# Fitting a minibinder to a Lactobacillales phosphoesterase

Our target is a phosphoesterase from Lactobacillales, possibly a single domain of the protein. The site takes in a helix, neighbouring loops and stretches of strand.

Target sequence: MKIVIVSDNHGQELTLRKIFDHFSGEKVTFVHTGDSEFPYKDGLLSHCVRVTGNCDYDMEYPEFEVFEVEGITFFVTHGHHQYVNAGREYLANMAKEKGASIALYGHTHKLNAETVDGVLCINSGSTNFPRGTYAGTASYAVLEILSKEQICLTYYTTKHEVLDDLVLNYTWSPEGGYTLDS

Our starting point, a 69-residue minibinder: MESFQIRARDADGNEYTAQVYLYRPLDDPSVRFYFILAFGPNGRLISVTDAEFEELLAEADAVAEAREQ

Co-folded model of the target and the binder:
């Protein structure tokens, strides 16, 4: 099972459609972590698990989503109310309160993956306006669930190439949650 | 994006609903692809097996073809 994570396109439609084309016919769940700037009823993101960001004003977008796939519980929020520019501790705490092992967020436009207090916090970067270390390259992420205990996170450019060899394997333990292998 | 629902049963006989989105690629809109979300009776997103997914794709294609006639 694959989870395809996109964020912070800020109204850019074409790149999202090309990502959807790329995964056509695959068994995937799409997640949009906010700041799409499309009306909720636009239809482009209707097949996504999706949340509001700070640049979204349509009240139909939820503030967060919680879902379970293959025995793994996910918390999804944009992160603008969880202070994700300053750290992921508050995000991780909210995710844990919802029973999640993985938190998916956006807002910073900085791709990042880190485990904080037993919660793996994943930011896919921006498909349009990347910031931080990888600011030269728009990105999205794919989380492949190999088993409840083993997952693989890969960052891709919007041309569908592995970004800078960012292939991250995680193993679950009761003590630490999903932690990076080796 | 055009959508419809399929009622289905898993291998254990439990009922679920598949929400199907008919997707047409930008460079060939004559082609039909499907994005599928499966929901349990409580409305919660669930996973399906590869075999169940293939059956859902086949049924989705039959429904889409019938609608075009």
């Amino acid at each position: 099972m694959k989870i395809v994570i996109v964020s912070d396109n800020h109204g850019q439609e074409l790149t999202l459609r090309k990502i959807f084309d790329h995964f056509s016919g695959e068994k995937v769940t799409f997640v949009h972590t906010g700041d799409s700037e499309f009306p909720y009823k636009d239809g482009l993101l209707s097949h996504c698990v999706r949340v509001t960001g700070n640049c979204d004003y349509d009240m139909e977008y939820p503030e967060f989503e919680v879902f379970e796939v293959e025995g793994i519980t996910f918390f999804v929020t944009h992160g603008h109310h969880q202070y994700v520019n300053a750290g992921r501790e508050y995000l991780a705490n909210m995710a844990k309160e919802k029973g999640a092992s993985i938190a998916l967020y956006g807002h910073t436009h900085k791709l990042n993956a880190e485990t904080v207090d037993g919660v793996l916090c994943i930011n896919s970067g921006s498909t349009n306006f990347p910031r931080g270390t990888y600011a030269g390259t728009a990105s999205y992420a794919v989380l492949e669930i190999l088993s409840k205990e083993q997952i693989c996170l890969t960052y891709y450019t919007t041309k569908h190439e592995v970004l800078d060899d960012l292939v991250l394997n995680y193993t679950w333990s009761p003590e630490g949650g999903y932690t990076l292998d080796s | 994006m055009e959508s419809f629902q399929i009622r289905a049963r898993d291998a254990d006989g439990n009922e679920y609903t598949a929400q199907v989105y008919l997707y047409r690629p930008l460079d060939d809109p004559s082609v039909r692809f499907y994005f599928i979300l499966a929901f349990g009776p409580n409305g919660r997103l669930i996973s399906v097996t590869d075999a169940e997914f293939e059956e859902l794709l086949a049924e989705a294609d039959a429904v889409a073809e019938a609608r075009e006639q």

Every structure and binding verdict here comes from computation, not experiment. In each trial, a script makes mutations in the best binder so far, which we call the baseline. They come in pairs, so we can rarely credit or blame either alone.

## The binder's loops and central strands

In trial 1, carrying L45N and D50P, the binder is predicted to attach less firmly. Its loop residue Leu45 rests against the target's Phe67 and Val69, and its helical Asp50 forms a salt bridge with the target's Lys27. Asparagine is a polar substitute for a greasy contact, and proline removes the charge. The variant cannot be placed reliably, so these explanations are inferences.

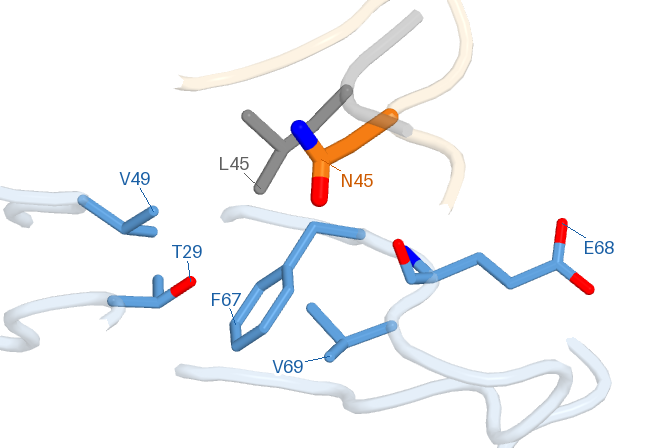
L45N near the target's Phe67 and Val69, with the old side chain gray, the new one orange and target residues blue. Only one of the repeated predictions is pictured each time, with dashes for its possible hydrogen bonds; the description keeps to bonds found in a majority of the models.

With P25K and F35Y in trial 2, the modelled hold on the target is about unchanged. Binder position 25 hardly engages the target either way. On the third strand, Tyr35 keeps phenylalanine's contacts with the target's Phe20, Phe30 and His47, reaches Ser24 and hydrogen-bonds to Asp21. But the binder's Tyr23 loses its own bond to Asp21, so gains and losses may cancel. We keep the starting design.

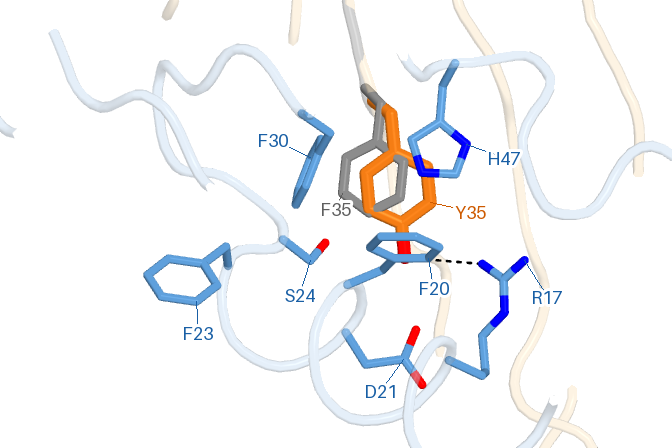
F35Y among the target's Phe20, Asp21, Phe30 and His47.

Trial 3 brings N14R and L45V, and predicted affinity improves greatly. Binder position 14 stays off the interface. Val45 remains against the target's Phe67, exchanges Val69 for Val49, and forms a backbone-to-backbone hydrogen bond with Glu68, as does the binder's Ser47. Perhaps the shorter, strand-favoring valine lets this loop pair with the target's strand. Both mutations enter the baseline.

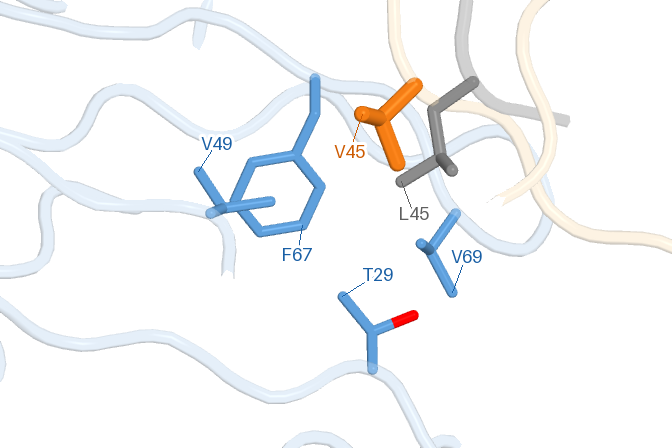
L45V beside the target's Val49, Phe67 and Val69.

## Facing the target's helix and the loop after it

Carrying L26Y and F33N in trial 4, the binder is expected to attach far less firmly. Its Leu26 lies against the target's Arg17 and makes a backbone hydrogen bond to Asp21; the bulkier tyrosine keeps neither contact. Asn33 hydrogen-bonds to the target's Ser24 but gives up phenylalanine's contact with Gly25. The backbone bond from the binder's Ser47 to the target's Glu68 also disappears.

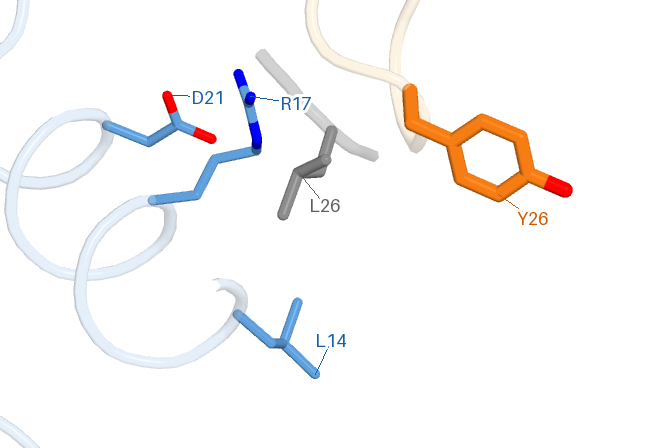
L26Y near the target's Leu14, Arg17 and Asp21.

With F35Q and S47L in trial 5, the predicted hold loosens sharply, and no dependable binding arrangement emerges. Glutamine removes the ring that meets the target's Phe20, Phe30 and His47. Leucine replaces a small polar residue that hydrogen-bonds to the target's backbone at Glu68 and Glu70. Lost aromatic packing or a crowded loop could each explain it.

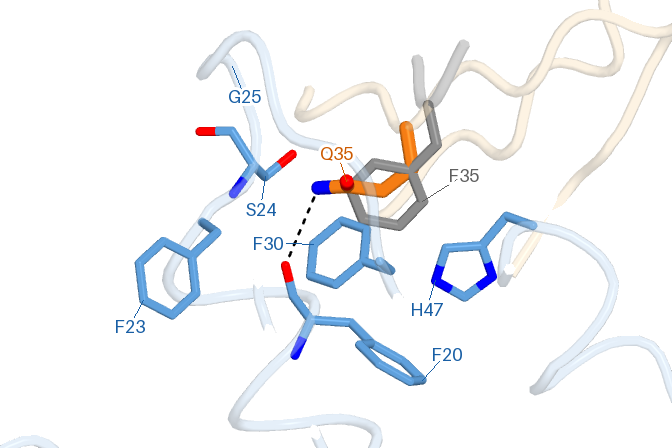
F35Q near the target's Phe20, Phe30 and His47.

Trial 6 tries R44E and F53I, and computed affinity falls steeply, again without a trustworthy placement. The binder's Arg44 lies along the target's Val66 and Phe67, where a glutamate might be repelled by nearby Glu68. Its helical Phe53 covers the target's Glu26 and Lys27, which isoleucine may do less well than a broad ring.

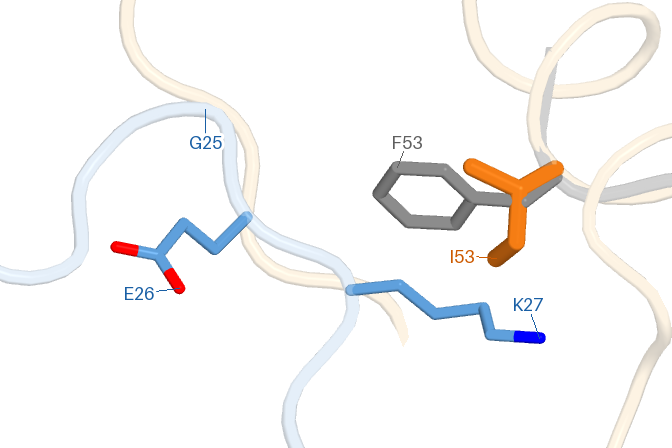
F53I laid onto the earlier design's pose, by the target's Glu26 and Lys27.

## Around the target's His47 and Lys27

Carrying L26H and L37K in trial 7, the binder is predicted to attach much more weakly. Like tyrosine, histidine at binder position 26 loses the target's Arg17 and Asp21. Lys37 preserves leucine's contact with the target's His47 and adds hydrogen bonds to the backbone at Ser46 and Cys48. Those may not repay the cost of shielding a charge from water.

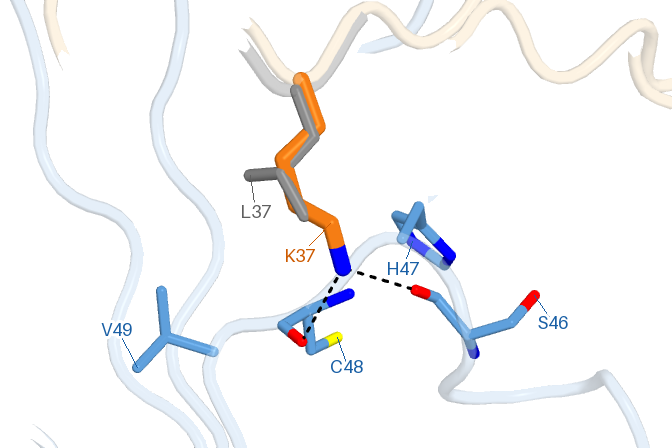
L37K beside the target's Ser46, His47 and Cys48.

With M1H and P25G in trial 8, the modelled hold loosens greatly. Both binder positions only graze the target, before and after, so their own contacts explain little. However, the binder's Tyr23 loses its hydrogen bonds to the target's Arg17 and Asp21. Exchanging rigid proline for flexible glycine may unsettle that loop.

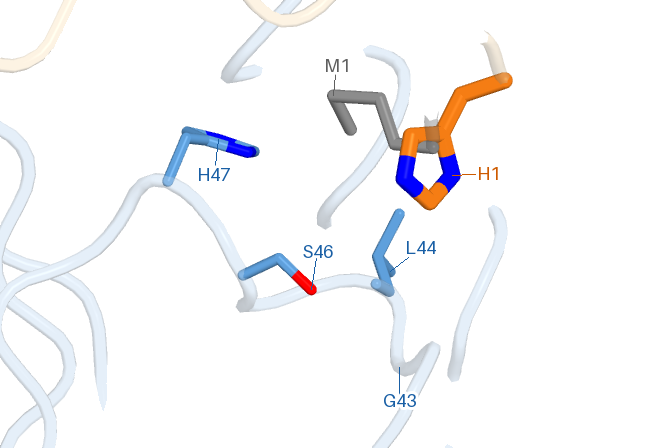
M1H near the target's Gly43, Ser46 and His47.

Trial 9 combines V48Q and F53R, and predicted affinity drops. Binder position 48 keeps its hydrogen bond to the target's Lys27, which uses the binder's backbone. Arg53 trades the ring's packing against the target's Glu26 for a bond to that residue's backbone. It also puts a positive charge against Lys27, plausibly a poor match.

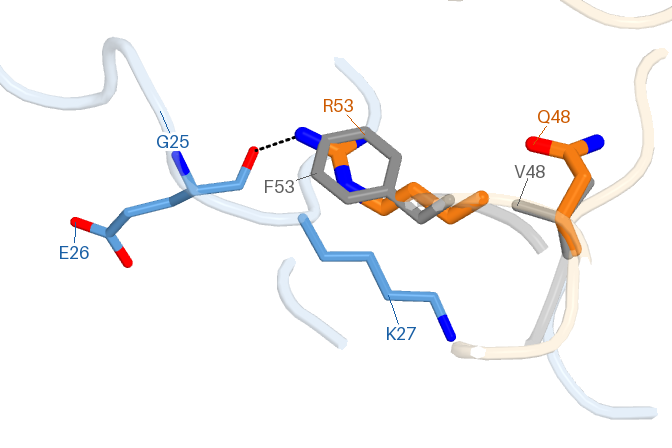
F53R and V48Q around the target's Glu26 and Lys27.

## The binder's scaffold and its ring side chains

Carrying L22P and A62E in trial 10, the binder is expected to attach more firmly. Neither position, in the binder's second strand and its helix respectively, makes lasting contact before or after. The contacts do not explain the gain; an effect on the binder's own shape is possible. This becomes our baseline.

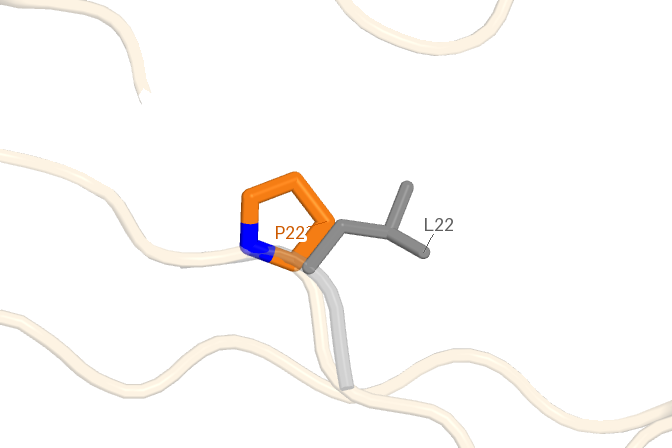
L22P, with no target residue close enough to be drawn.

With L37F and F53R in trial 11, the predicted hold loosens drastically, and the binder finds no reliable position. Phenylalanine may be too bulky where leucine meets the target's His47. But arginine again displaces the ring over the target's Glu26 and Lys27, so we cannot single out either mutation.

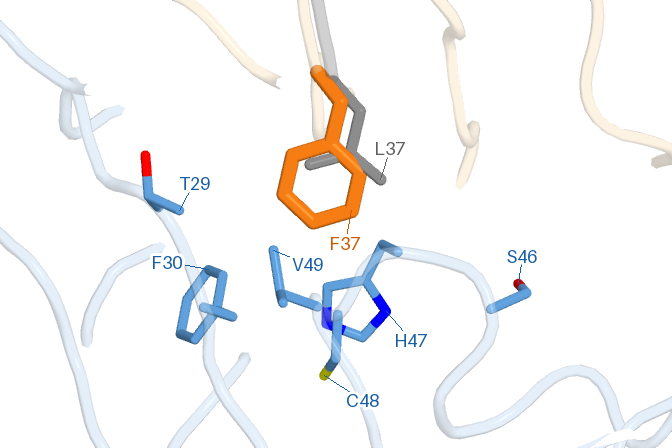
L37F near the target's Phe30, Ser46 and His47.

Trial 12 introduces F33H and R44V, and computed affinity stays about level. His33 hydrogen-bonds to the target's Ser24, as asparagine did, while also keeping the Gly25 contact, which suggests a ring is useful here. Val44 touches the target's Phe67 in place of Val66, so the binder's positive charge there seems dispensable. The baseline stands.

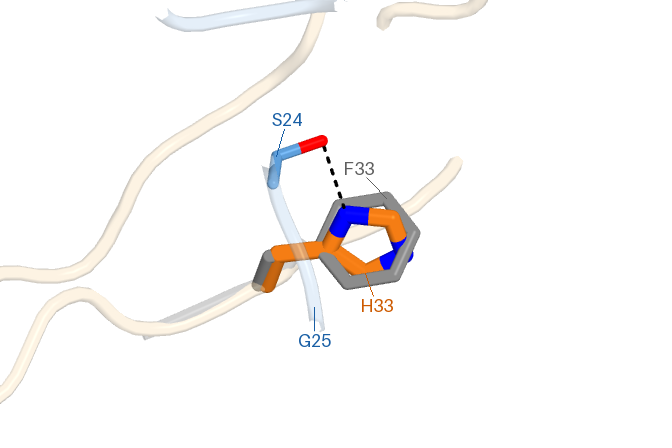
F33H against the target's Ser24 and Gly25.

Carrying Y21F and F35Y in trial 13, the binder is predicted to attach more firmly. Phe21 loses tyrosine's hydrogen bond to the target's Ser46 backbone but still lies against Ser46 and His47. Tyr35 keeps the target's Phe20, Phe30 and His47, this time without bonding to Asp21. The binder's Tyr23 shifts from the target's helix to hydrogen-bond with Ser24, and its Ser47 reaches the target's Met1. This resettling may underlie the gain. We carry both mutations forward.

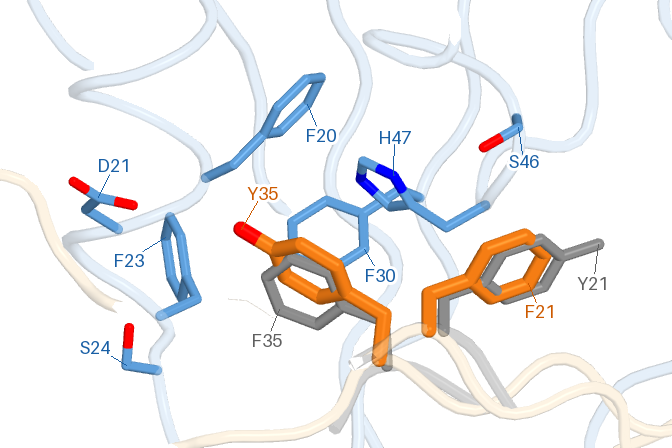
F35Y and Y21F around the target's Phe20, Phe30, Ser46 and His47.

## Across the binder's sheet and adjoining loops

With Y23N and V48D in trial 14, the modelled hold loosens severely, leaving no credible complex. Asparagine may be too short to reach the target's Ser24 as Tyr23 does. Aspartate might seem a partner for the target's Lys27, but binder position 48 bonds to it through the backbone, and aspartate may disturb the geometry needed.

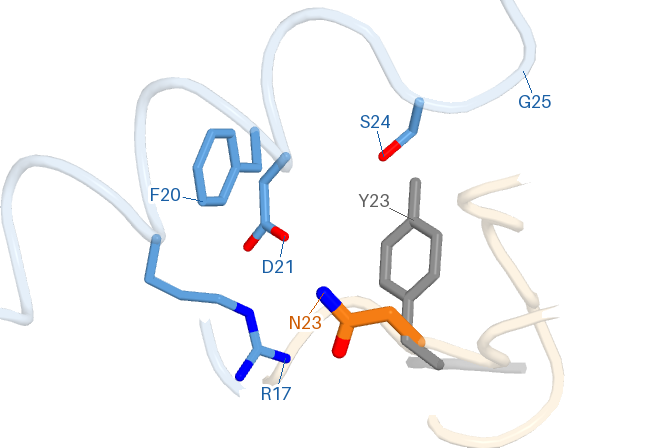
Y23N laid onto the earlier design's pose, near the target's Asp21 and Ser24.

Trial 15 pairs F21K with D50V, and predicted affinity declines sharply. Lys21 hydrogen-bonds to the target's Gly43, Leu44, Ser46 and His47, but loses the ring's packing on Ser46. Val50 gives up the salt bridge and merely brushes the target's Lys27. Apparently the added hydrogen bonds cannot offset what is lost.

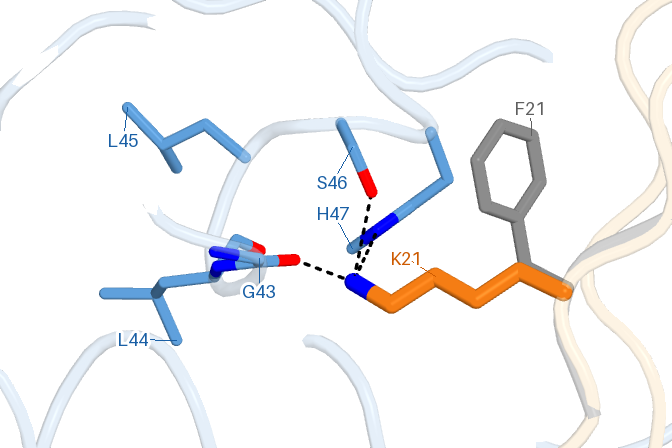
F21K near the target's Gly43, Leu44, Ser46 and His47.

Carrying L37I and V45I in trial 16, the binder is expected to attach far less firmly. Ile37, branching closer to the backbone than leucine, scarcely reaches the target's His47. Ile45 keeps the target's Phe67 but loses Val49, and the backbone bonds from binder positions 45 and 47 to the target's Glu68 vanish. Even one extra carbon may prevent that close pairing.

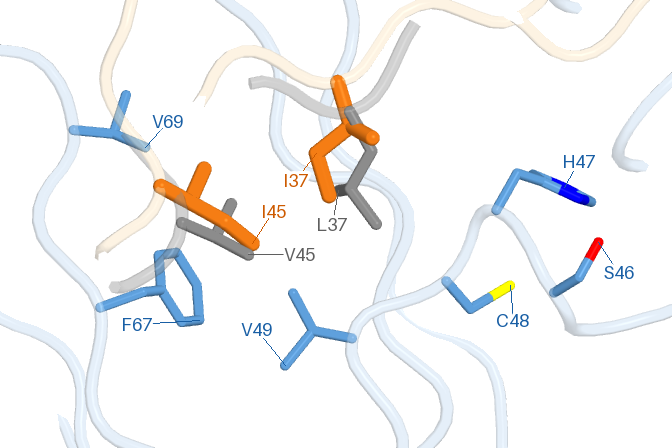
V45I and L37I near the target's His47, Val49 and Phe67.

With V45R and V48Q in trial 17, the predicted hold loosens greatly, and the binder's placement is uncertain. A long, charged arginine probably fits poorly where valine nestles against the target's Val49 and Phe67. Glutamine at binder position 48 preserved the bond to the target's Lys27 earlier, though that trial also lost ground.

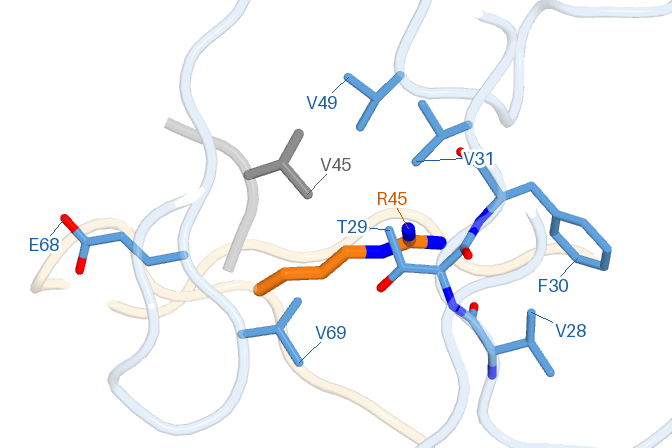
V45R laid onto the earlier design's pose, near the target's Val49, Glu68 and Val69.

Trial 18 makes L26M and I46L, and computed affinity is greatly reduced. Met26 keeps the target's Arg17 and Asp21 and extends to Leu14 and Lys18. Binder position 46 only skims the target's Glu68 either way. The contacts do not account for this loss.

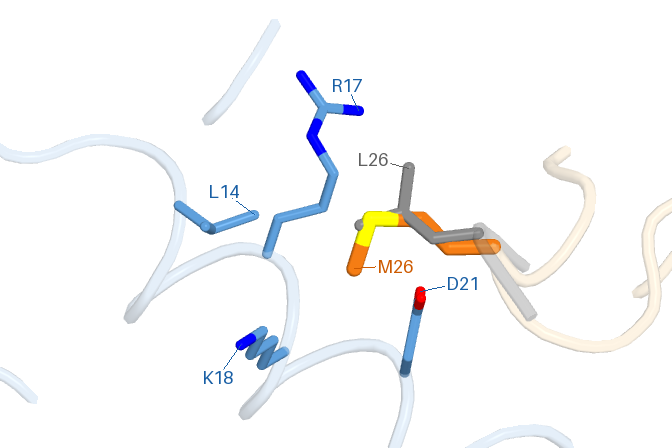
L26M beside the target's Leu14, Arg17, Lys18 and Asp21.

## What this target wants

The best design comes from trial 13 and carries N14R, Y21F, L22P, F35Y, L45V and A62E. Its interface is confidently modelled, and it is predicted to bind far better than the start.

Its sequence: MESFQIRARDADGREYTAQVFPYRPLDDPSVRFYYILAFGPNGRVISVTDAEFEELLAEADEVAEAREQ

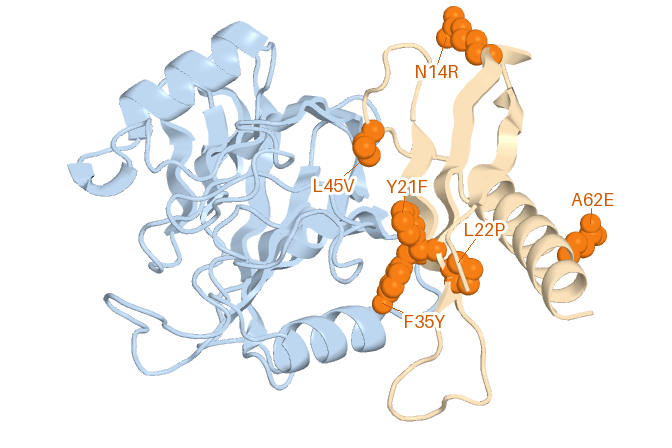
The final complex, with the target pale blue, the binder pale orange and side chains that differ from the start as orange spheres.

Along the target's strand, the predictions favor backbone pairing with Glu68, made by a compact valine at binder position 45 and a serine at 47. Around the target's Phe20, Phe30 and His47, they favor rings at binder positions 21 and 35 and leucine at 37.

Along the target's helix and the following loop, they favor the binder's Leu26 against Arg17, its Tyr23 at Ser24, and phenylalanine or histidine at its position 33. The target's Lys27 is best met by the binder's Val48 backbone, Asp50 charge and Phe53 ring.

Remembering that the mutations come in pairs, the predictions argue against enlarging binder position 45, replacing Leu26 or Asp50, making position 25 a glycine, or putting positive charges at 21, 37 or 53. On this surface, they generally favor snug packing and backbone pairing over extra side-chain hydrogen bonds.